Substitutions in a minibinder directed against a DUF1273 family protein

Target, a DUF1273 family protein from an Oscillospiraceae bacterium: MISKKEVPGVKICCFTGHRTIAPTTRTYLVALLNKTLEDLIADGFTEFRTGGARGFDTLAALSVLALRQKHPHVRLCLYLPCRDQTKDWPLGDHVIFENILKQADEVHYLFPTYEKGCMHARNRALVDGSDLCIAYLTENRGGTLYTCSYALKQGVALLNLYDKLS

Starting 65-residue minibinder: QKKETEAEKNRSFAEAMLLILEVMAQPAKGKIVPEKDAEELRKAAAEGLEKAQKEFNKLKKKYMQ

In silico complex, binder last:
């Protein structure tokens, strides 16, 4: 209920997707993300929300940051379940996360440390107040399905990029 | 969860740097990092993270900035 929707002129896009992206798909998905984001920016979208997870969240966040170089008004907002989610991640994944975190315009932590249900709480916070949810949903399961279902329940428009790649 | 070996850390670092270059360079410069340059970063990472970082900074200037 309390969201940036009460601020006129702010259009908000959130992202949800699987944590594993096949390498052969990644190049095509990045190209589609760039095209989609350019179209959204041209349509007046200014705030882009990612969850800080590996996989699609990472690609989306990096793509937003890349386009921010050309469109300085674009903002990346991170919605993180807890402060220590990258503990025990491989070095490369941690480095990418820190690179994104350092550049984000806003960072929101749902909880100080991991708690049962924090991933779902983060996913709901991503969607609440968003005008569009961009998904990469290839399997009818998991947190991505949860977030997509929640977006539909809340009346948030949903665009699944998997539909455009297949 | 098993802890990464040093070799695994170095490899994952190189792949992370290449992913950053792949995603962030295209819209700004319209360039793709050639495979030869990608392999030089991988070789540098095999020698150590400091060398990988140095090579990444070179590629960043060439393709991102």
């Amino acid at each position: 209920m309390i969201s940036k929707k009460e601020v006129p002129g702010v259009k908000i896009c959130c992202f949800t997707g699987h944590r594993t992206i096949a390498p052969t798909t990644r190049t095509y998905l990045v190209a589609l993300l760039n095209k989609t984001l350019e179209d959204l920016i041209a349509d007046g979208f200014t705030e882009f929300r990612t969850g800080g997870a590996r996989g699609f969240d990472t690609l989306a966040a990096l793509s937003v940051l890349a386009l921010r170089q050309k469109h300085p008004h674009v903002r990346l907002c991170l919605y993180l379940p807890c402060r220590d989610q990258t503990k025990d991640w491989p070095l490369g994944d941690h480095v990418i996360f820190e690179n994104i975190l350092k550049q984000a315009d806003e960072v929101h932590y749902l909880f100080p440390t991991y708690e049962k249900g924090c991933m779902h709480a983060r996913n709901r916070a991503l969607v609440d107040g968003s005008d569009l949810c961009i998904a990469y949903l290839t399997e009818n399961r998991g947190g991505t399905l949860y977030t997509c279902s929640y977006a539909l329940k809340q009346g948030v428009a949903l665009l699944n990029l998997y539909d455009k790649l297949s | 969860q098993k802890k990464e070996t040093e070799a695994e850390k170095n490899r994952s670092f190189a792949e992370a740097m290449l992913l950053i270059l792949e995603v962030m360079a295209q819209p700004a410069k319209g360039k793709i990092v050639p495979e030869k340059d990608a392999e030089e970063l991988r070789k540098a990472a095999a020698e150590g993270l400091e060398k990988a970082q140095k090579e990444f900074n070179k590629l960043k200037k060439k393709y991102m900035q």

The site comprised a helical surface of the target, including R26, V30, L62, A66, I96 and N99, and the adjoining stretch from D88 to G92. The binder's first helix lay across it, with K9 and F13 against target L91, and I20 and V23 against target L62. All structures and binding changes were computed, not measured. Each mutant was derived from and compared with the working design, the best obtained up to that point.

1. L19A/E22D/A28Q was predicted to be strongly damaging. Binder L19 had rested on target R26 and L59, and E22 had formed a salt bridge with R26 and a hydrogen bond with T27. Shortening both side chains may have weakened this patch, but no reliable pose was obtained.

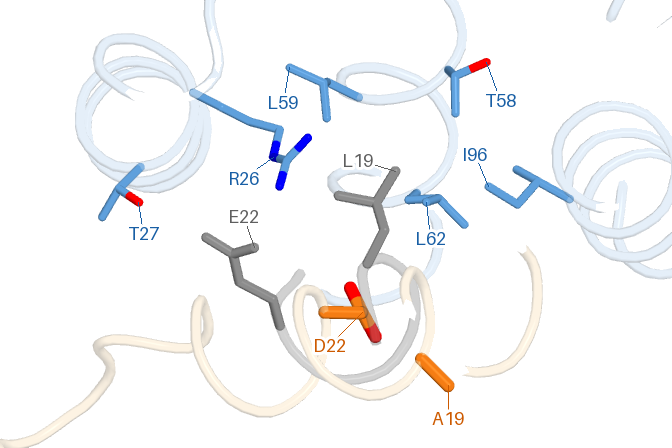
L19A and E22D overlaid on the earlier pose near target R26, T27 and L59, with old side chains gray, new ones orange and target residues blue. Here and below, any dashes link polar atoms that lie close in one sampled model; the text counts only contacts that most of the models share.

2. S12D/V23M/P27V was expected to reduce affinity sharply and could not be placed with confidence. Binder S12 had hydrogen-bonded to the backbone of target G92, and V23 had nestled among V30, L62 and S63. A charge or a longer side chain might fit these spots poorly.

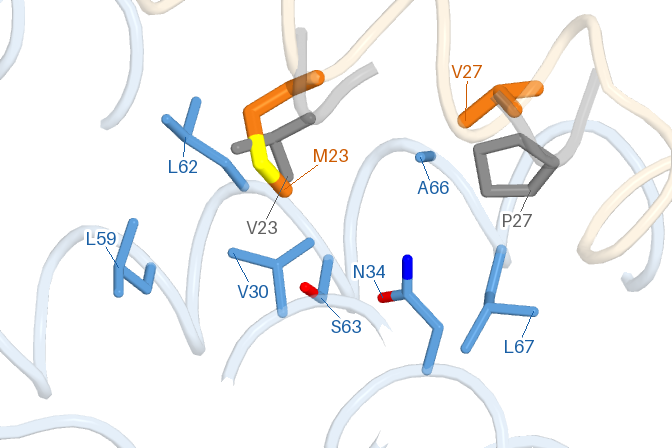
V23M and P27V with target V30, L62, A66 and L67.

3. I20S/P27V/A28I was predicted to be highly deleterious. The binding mode was unresolved, although serine plausibly left unfilled the space that binder I20 had occupied against target L62, I96 and N99.

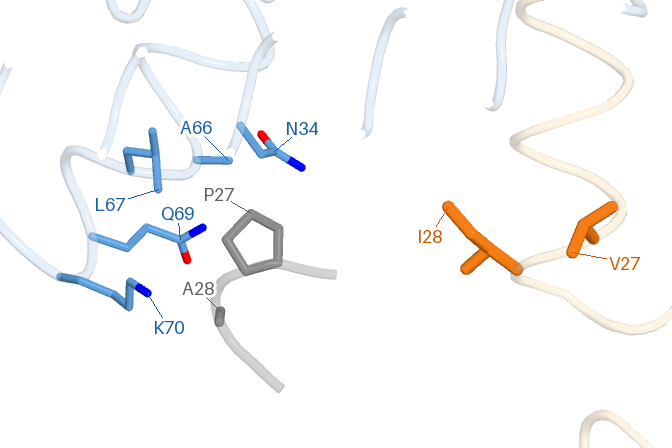
P27V and A28I overlaid on the earlier pose near target N34, A66 and K70.

4. I20Y/E22M/E55M was predicted to be advantageous and became the working design. Binder Y20 retained contact only with target L62, M22 exchanged the salt bridge and hydrogen bond for packing against R26 and T27, and M55 lay off the interface. The salt bridge thus appeared dispensable, but the contacts did not explain the gain.

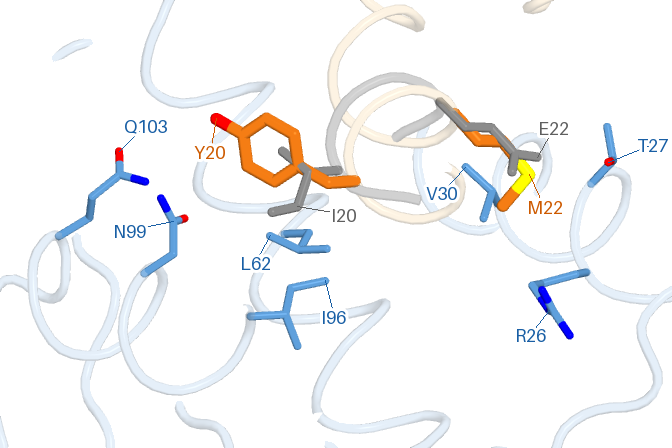
E22M and I20Y with target R26, T27, L62 and I96.

5. P27V alone was expected to enhance affinity and was carried forward. Proline had touched target A66; valine also reached N34 and L67, and its backbone hydrogen-bonded to K70. A better seating of the end of the helix probably accounted for the gain. Elsewhere, binder Q1 met target D88, while V23 lost V30.

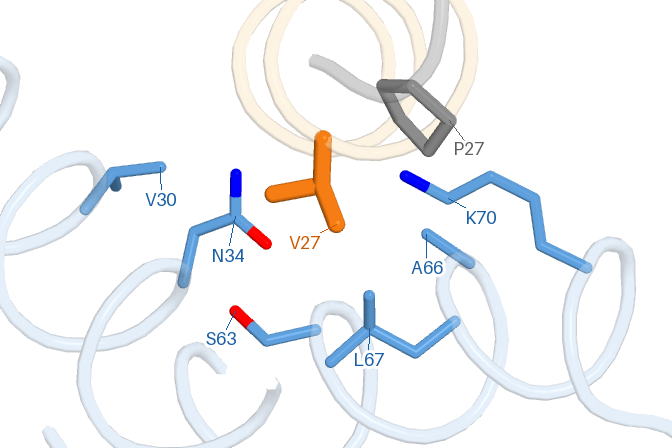
P27V with target N34, A66, L67 and K70.

6. For K9Y/M17V/Q26E, the predicted effect was severely damaging. Binder K9 had lain against target L91 and Q26 against V30, whereas M17 had only grazed V95. Without a credible pose, the cause remained open.

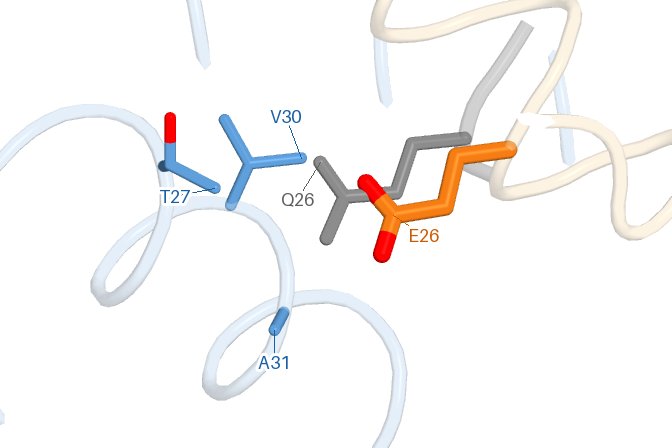
Q26E with target T27, V30 and A31.

7. Y20L/M22Q/V27W was expected to reduce affinity greatly, and no dependable complex emerged. Tryptophan may have been too large for the space that binder V27 filled beside target N34, A66 and L67, although the Y20 contact with L62 was also at stake.

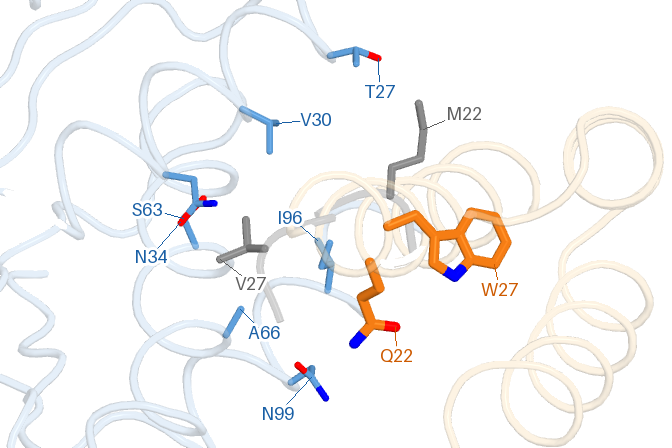
V27W and M22Q overlaid on the earlier pose near target T27, N34 and A66.

8. E4K/V27G/E40A was predicted to be neutral and was not adopted. Binder K4 lost the glutamate's contacts with target P90 and L91, and position 40 remained off the interface. G27 gave up the valine's packing but kept the backbone hydrogen bond to K70, suggesting that the main chain mattered here. New contacts of binder F13 with L91 and V23 with V30 may have offset the losses.

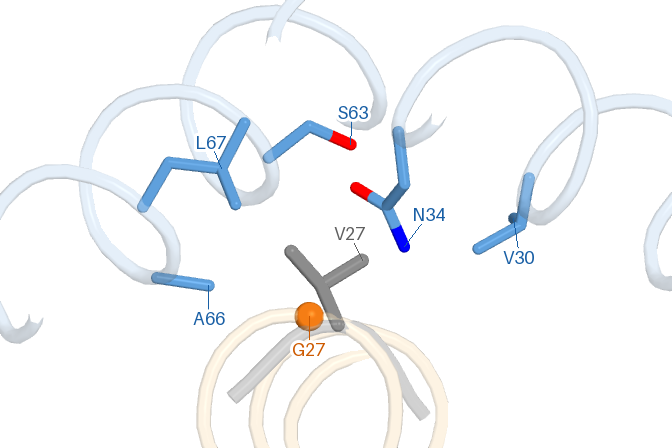
V27G with target N34, A66 and L67.

9. A large reduction in affinity was expected for V23I/M24I/R42N. Binder I23 added target V30 and L59 to its L62 contact, but I24 lost the methionine's hold on L62 and A66, and S12 lost its hydrogen bond to L91. Position 42 made no steady contact. Branched isoleucine may have lacked the reach of methionine at position 24.

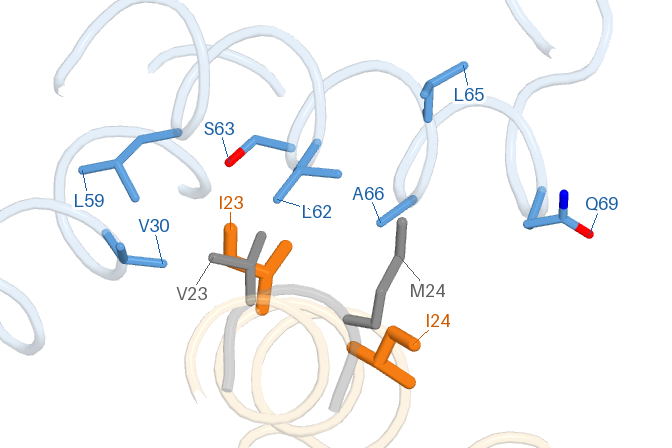
V23I and M24I with target V30, L59, L62 and A66.

10. F13Q/A16H/M24L was predicted to be strongly deleterious and yielded no trustworthy pose. Binder A16 had sat directly against target G92, an approach that histidine could obstruct. The mutant also altered F13, which had brushed L91 and G92, and M24, which had rested on L62 and A66.

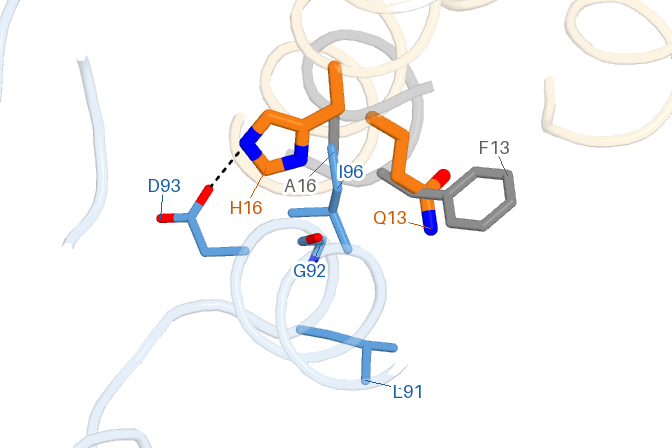
A16H and F13Q with target L91, G92 and I96.

11. Q1N/S12T/M22L was predicted to be damaging. Binder N1 no longer reached target D88, while L22 gained contact with R26 and V30. T12 touched P90 and kept the hydrogen bond to the G92 backbone but lost that to L91, perhaps because its extra methyl group shifted the hydroxyl.

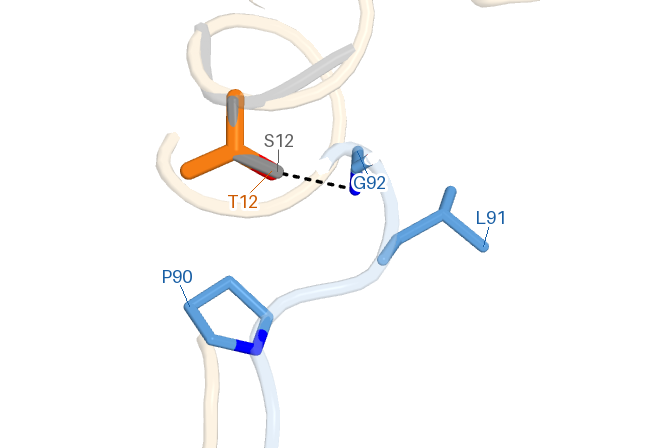
S12T with target P90, L91 and G92.

12. S12Y/V23F/A28Y was expected to reduce affinity markedly. Aromatic rings replaced small binder side chains facing target L91 and G92, L62, and A66, respectively. Crowding was a plausible cause, though the pose was too uncertain to confirm it.

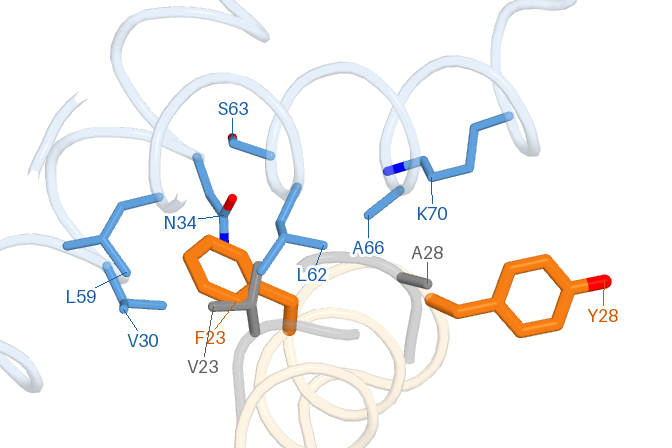
V23F and A28Y with target V30, L62, A66 and K70.

13. S12N/V23L/Q26E was also predicted to be highly damaging, with no well-defined pose. It enlarged binder S12, which had bonded to the target backbone, and V23, which had contacted L62, and put a charge where Q26 had met nonpolar V30. These effects could not be separated.

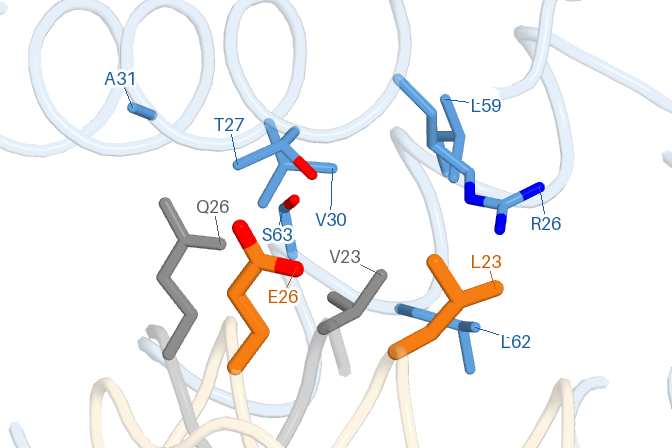
V23L and Q26E with target T27, V30 and L62.

14. The prediction for F13M/Y20D/A28E was strongly deleterious. Binder M13 made fuller contact with target L91, G92 and V95, but D20 lost L62, E28 merely skimmed Q69, and S12 no longer bonded to L91. A short, charged side chain probably suited the largely nonpolar surface opposite position 20 poorly.

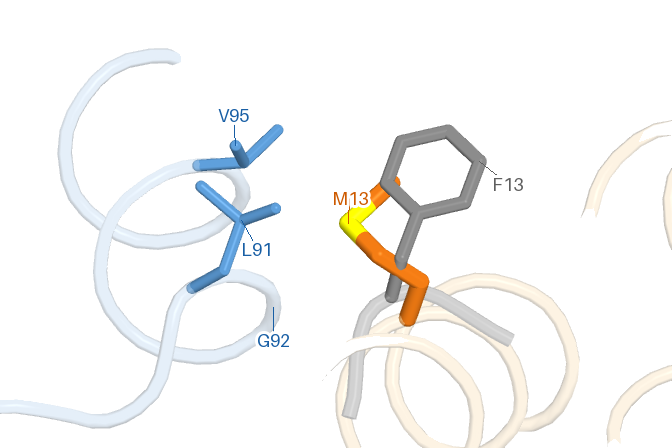
F13M with target L91, G92 and V95.

15. Y20Q/A28I/K51E was predicted to be beneficial and became the working design. Binder Q20 kept target L62, added I96 and hydrogen-bonded to N99, consistent with a side chain that could both pack and present an amide. I28 settled against A66 as M24 withdrew from it, and E51 lay outside the interface. No substitution could be credited individually, and A28I had also been part of the damaging mutant 3.

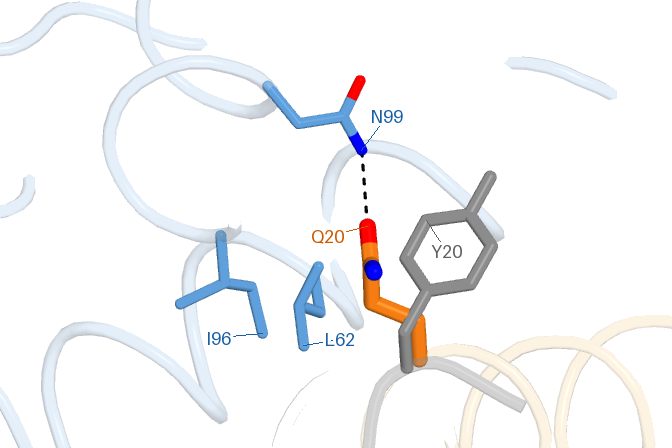
Y20Q with target L62, I96 and N99.

16. K9L alone was expected to reduce affinity substantially. Leucine still touched target L91, but binder E4 lost its packing on P90 and L91, and V27 its hydrogen bond to K70, despite new contacts from L19 and M24. Lysine may have helped position the binder in a way that nonpolar contact alone could not.

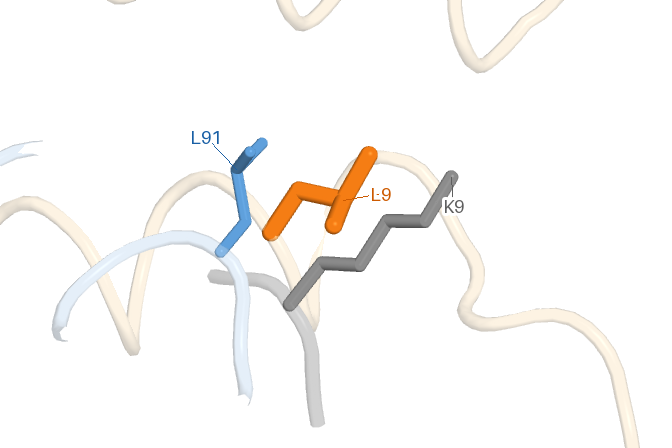
K9L with target L91.

17. E4N/K9L/L49K was predicted to be severely deleterious. Binder L9 stayed against target L91, but N4 lost P90 and L91, and K49, in the third helix, lost L91. The hydrogen bonds from S12 to L91 and V27 to K70 also disappeared. Given mutant 16, K9L could have sufficed to cause the decline.

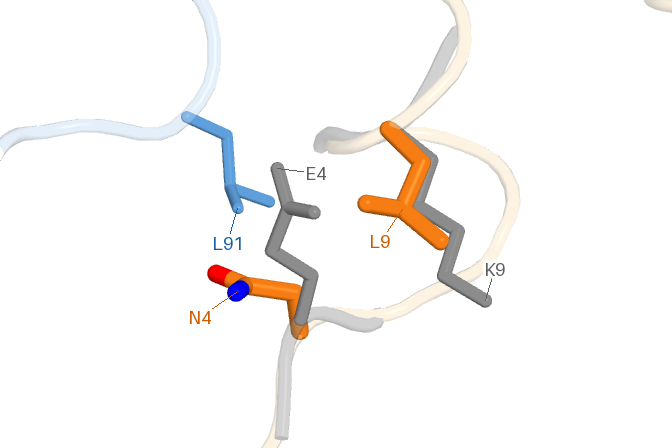
E4N and K9L near target L91, with the old binder overlaid on the new pose.

Mutant 15 was the best design overall, carrying I20Q/E22M/P27V/A28I/K51E/E55M relative to the start. Its modelled interface was confident, and it was predicted to bind far better than the starting design.

Final sequence: QKKETEAEKNRSFAEAMLLQLMVMAQVIKGKIVPEKDAEELRKAAAEGLEEAQKMFNKLKKKYMQ

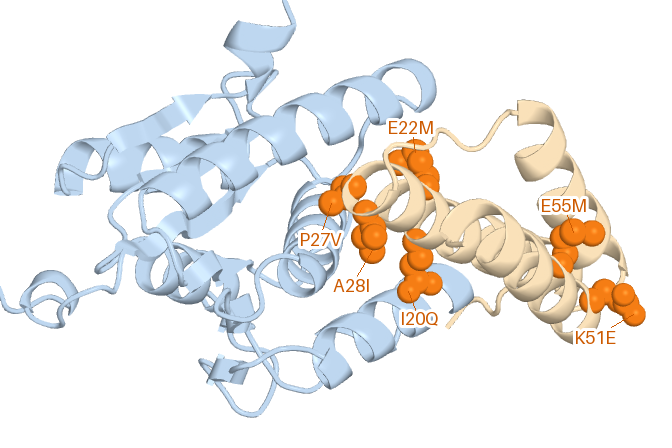
The final complex, with the target pale blue, the binder pale orange and side chains differing from the start as orange spheres.

Overall, the predictions favored a helix anchored around target L91 and G92, across L62 and I96, and beside A66. At the first patch they favored lysine at binder position 9, serine at 12 to hydrogen-bond with the target backbone, and a small alanine at 16, with E4, F13 and L49 surrounding L91. In the middle they favored nonpolar L19 and V23 against L62, and an uncharged residue of sufficient reach at 20, best represented by glutamine bonding to N99. Position 22 did not need an acid opposite R26. At the far end, valine was preferred to proline at 27, with its backbone bonded to K70 and I28 alongside on A66.

The clearest substitution to avoid was K9L. Larger residues at binder positions 12, 16 and 23, tryptophan at 27, serine, leucine or aspartate at 20, branched replacements for M24 and glutamate at 26 appeared only in mutants predicted to be deleterious, although each was tested together with other substitutions.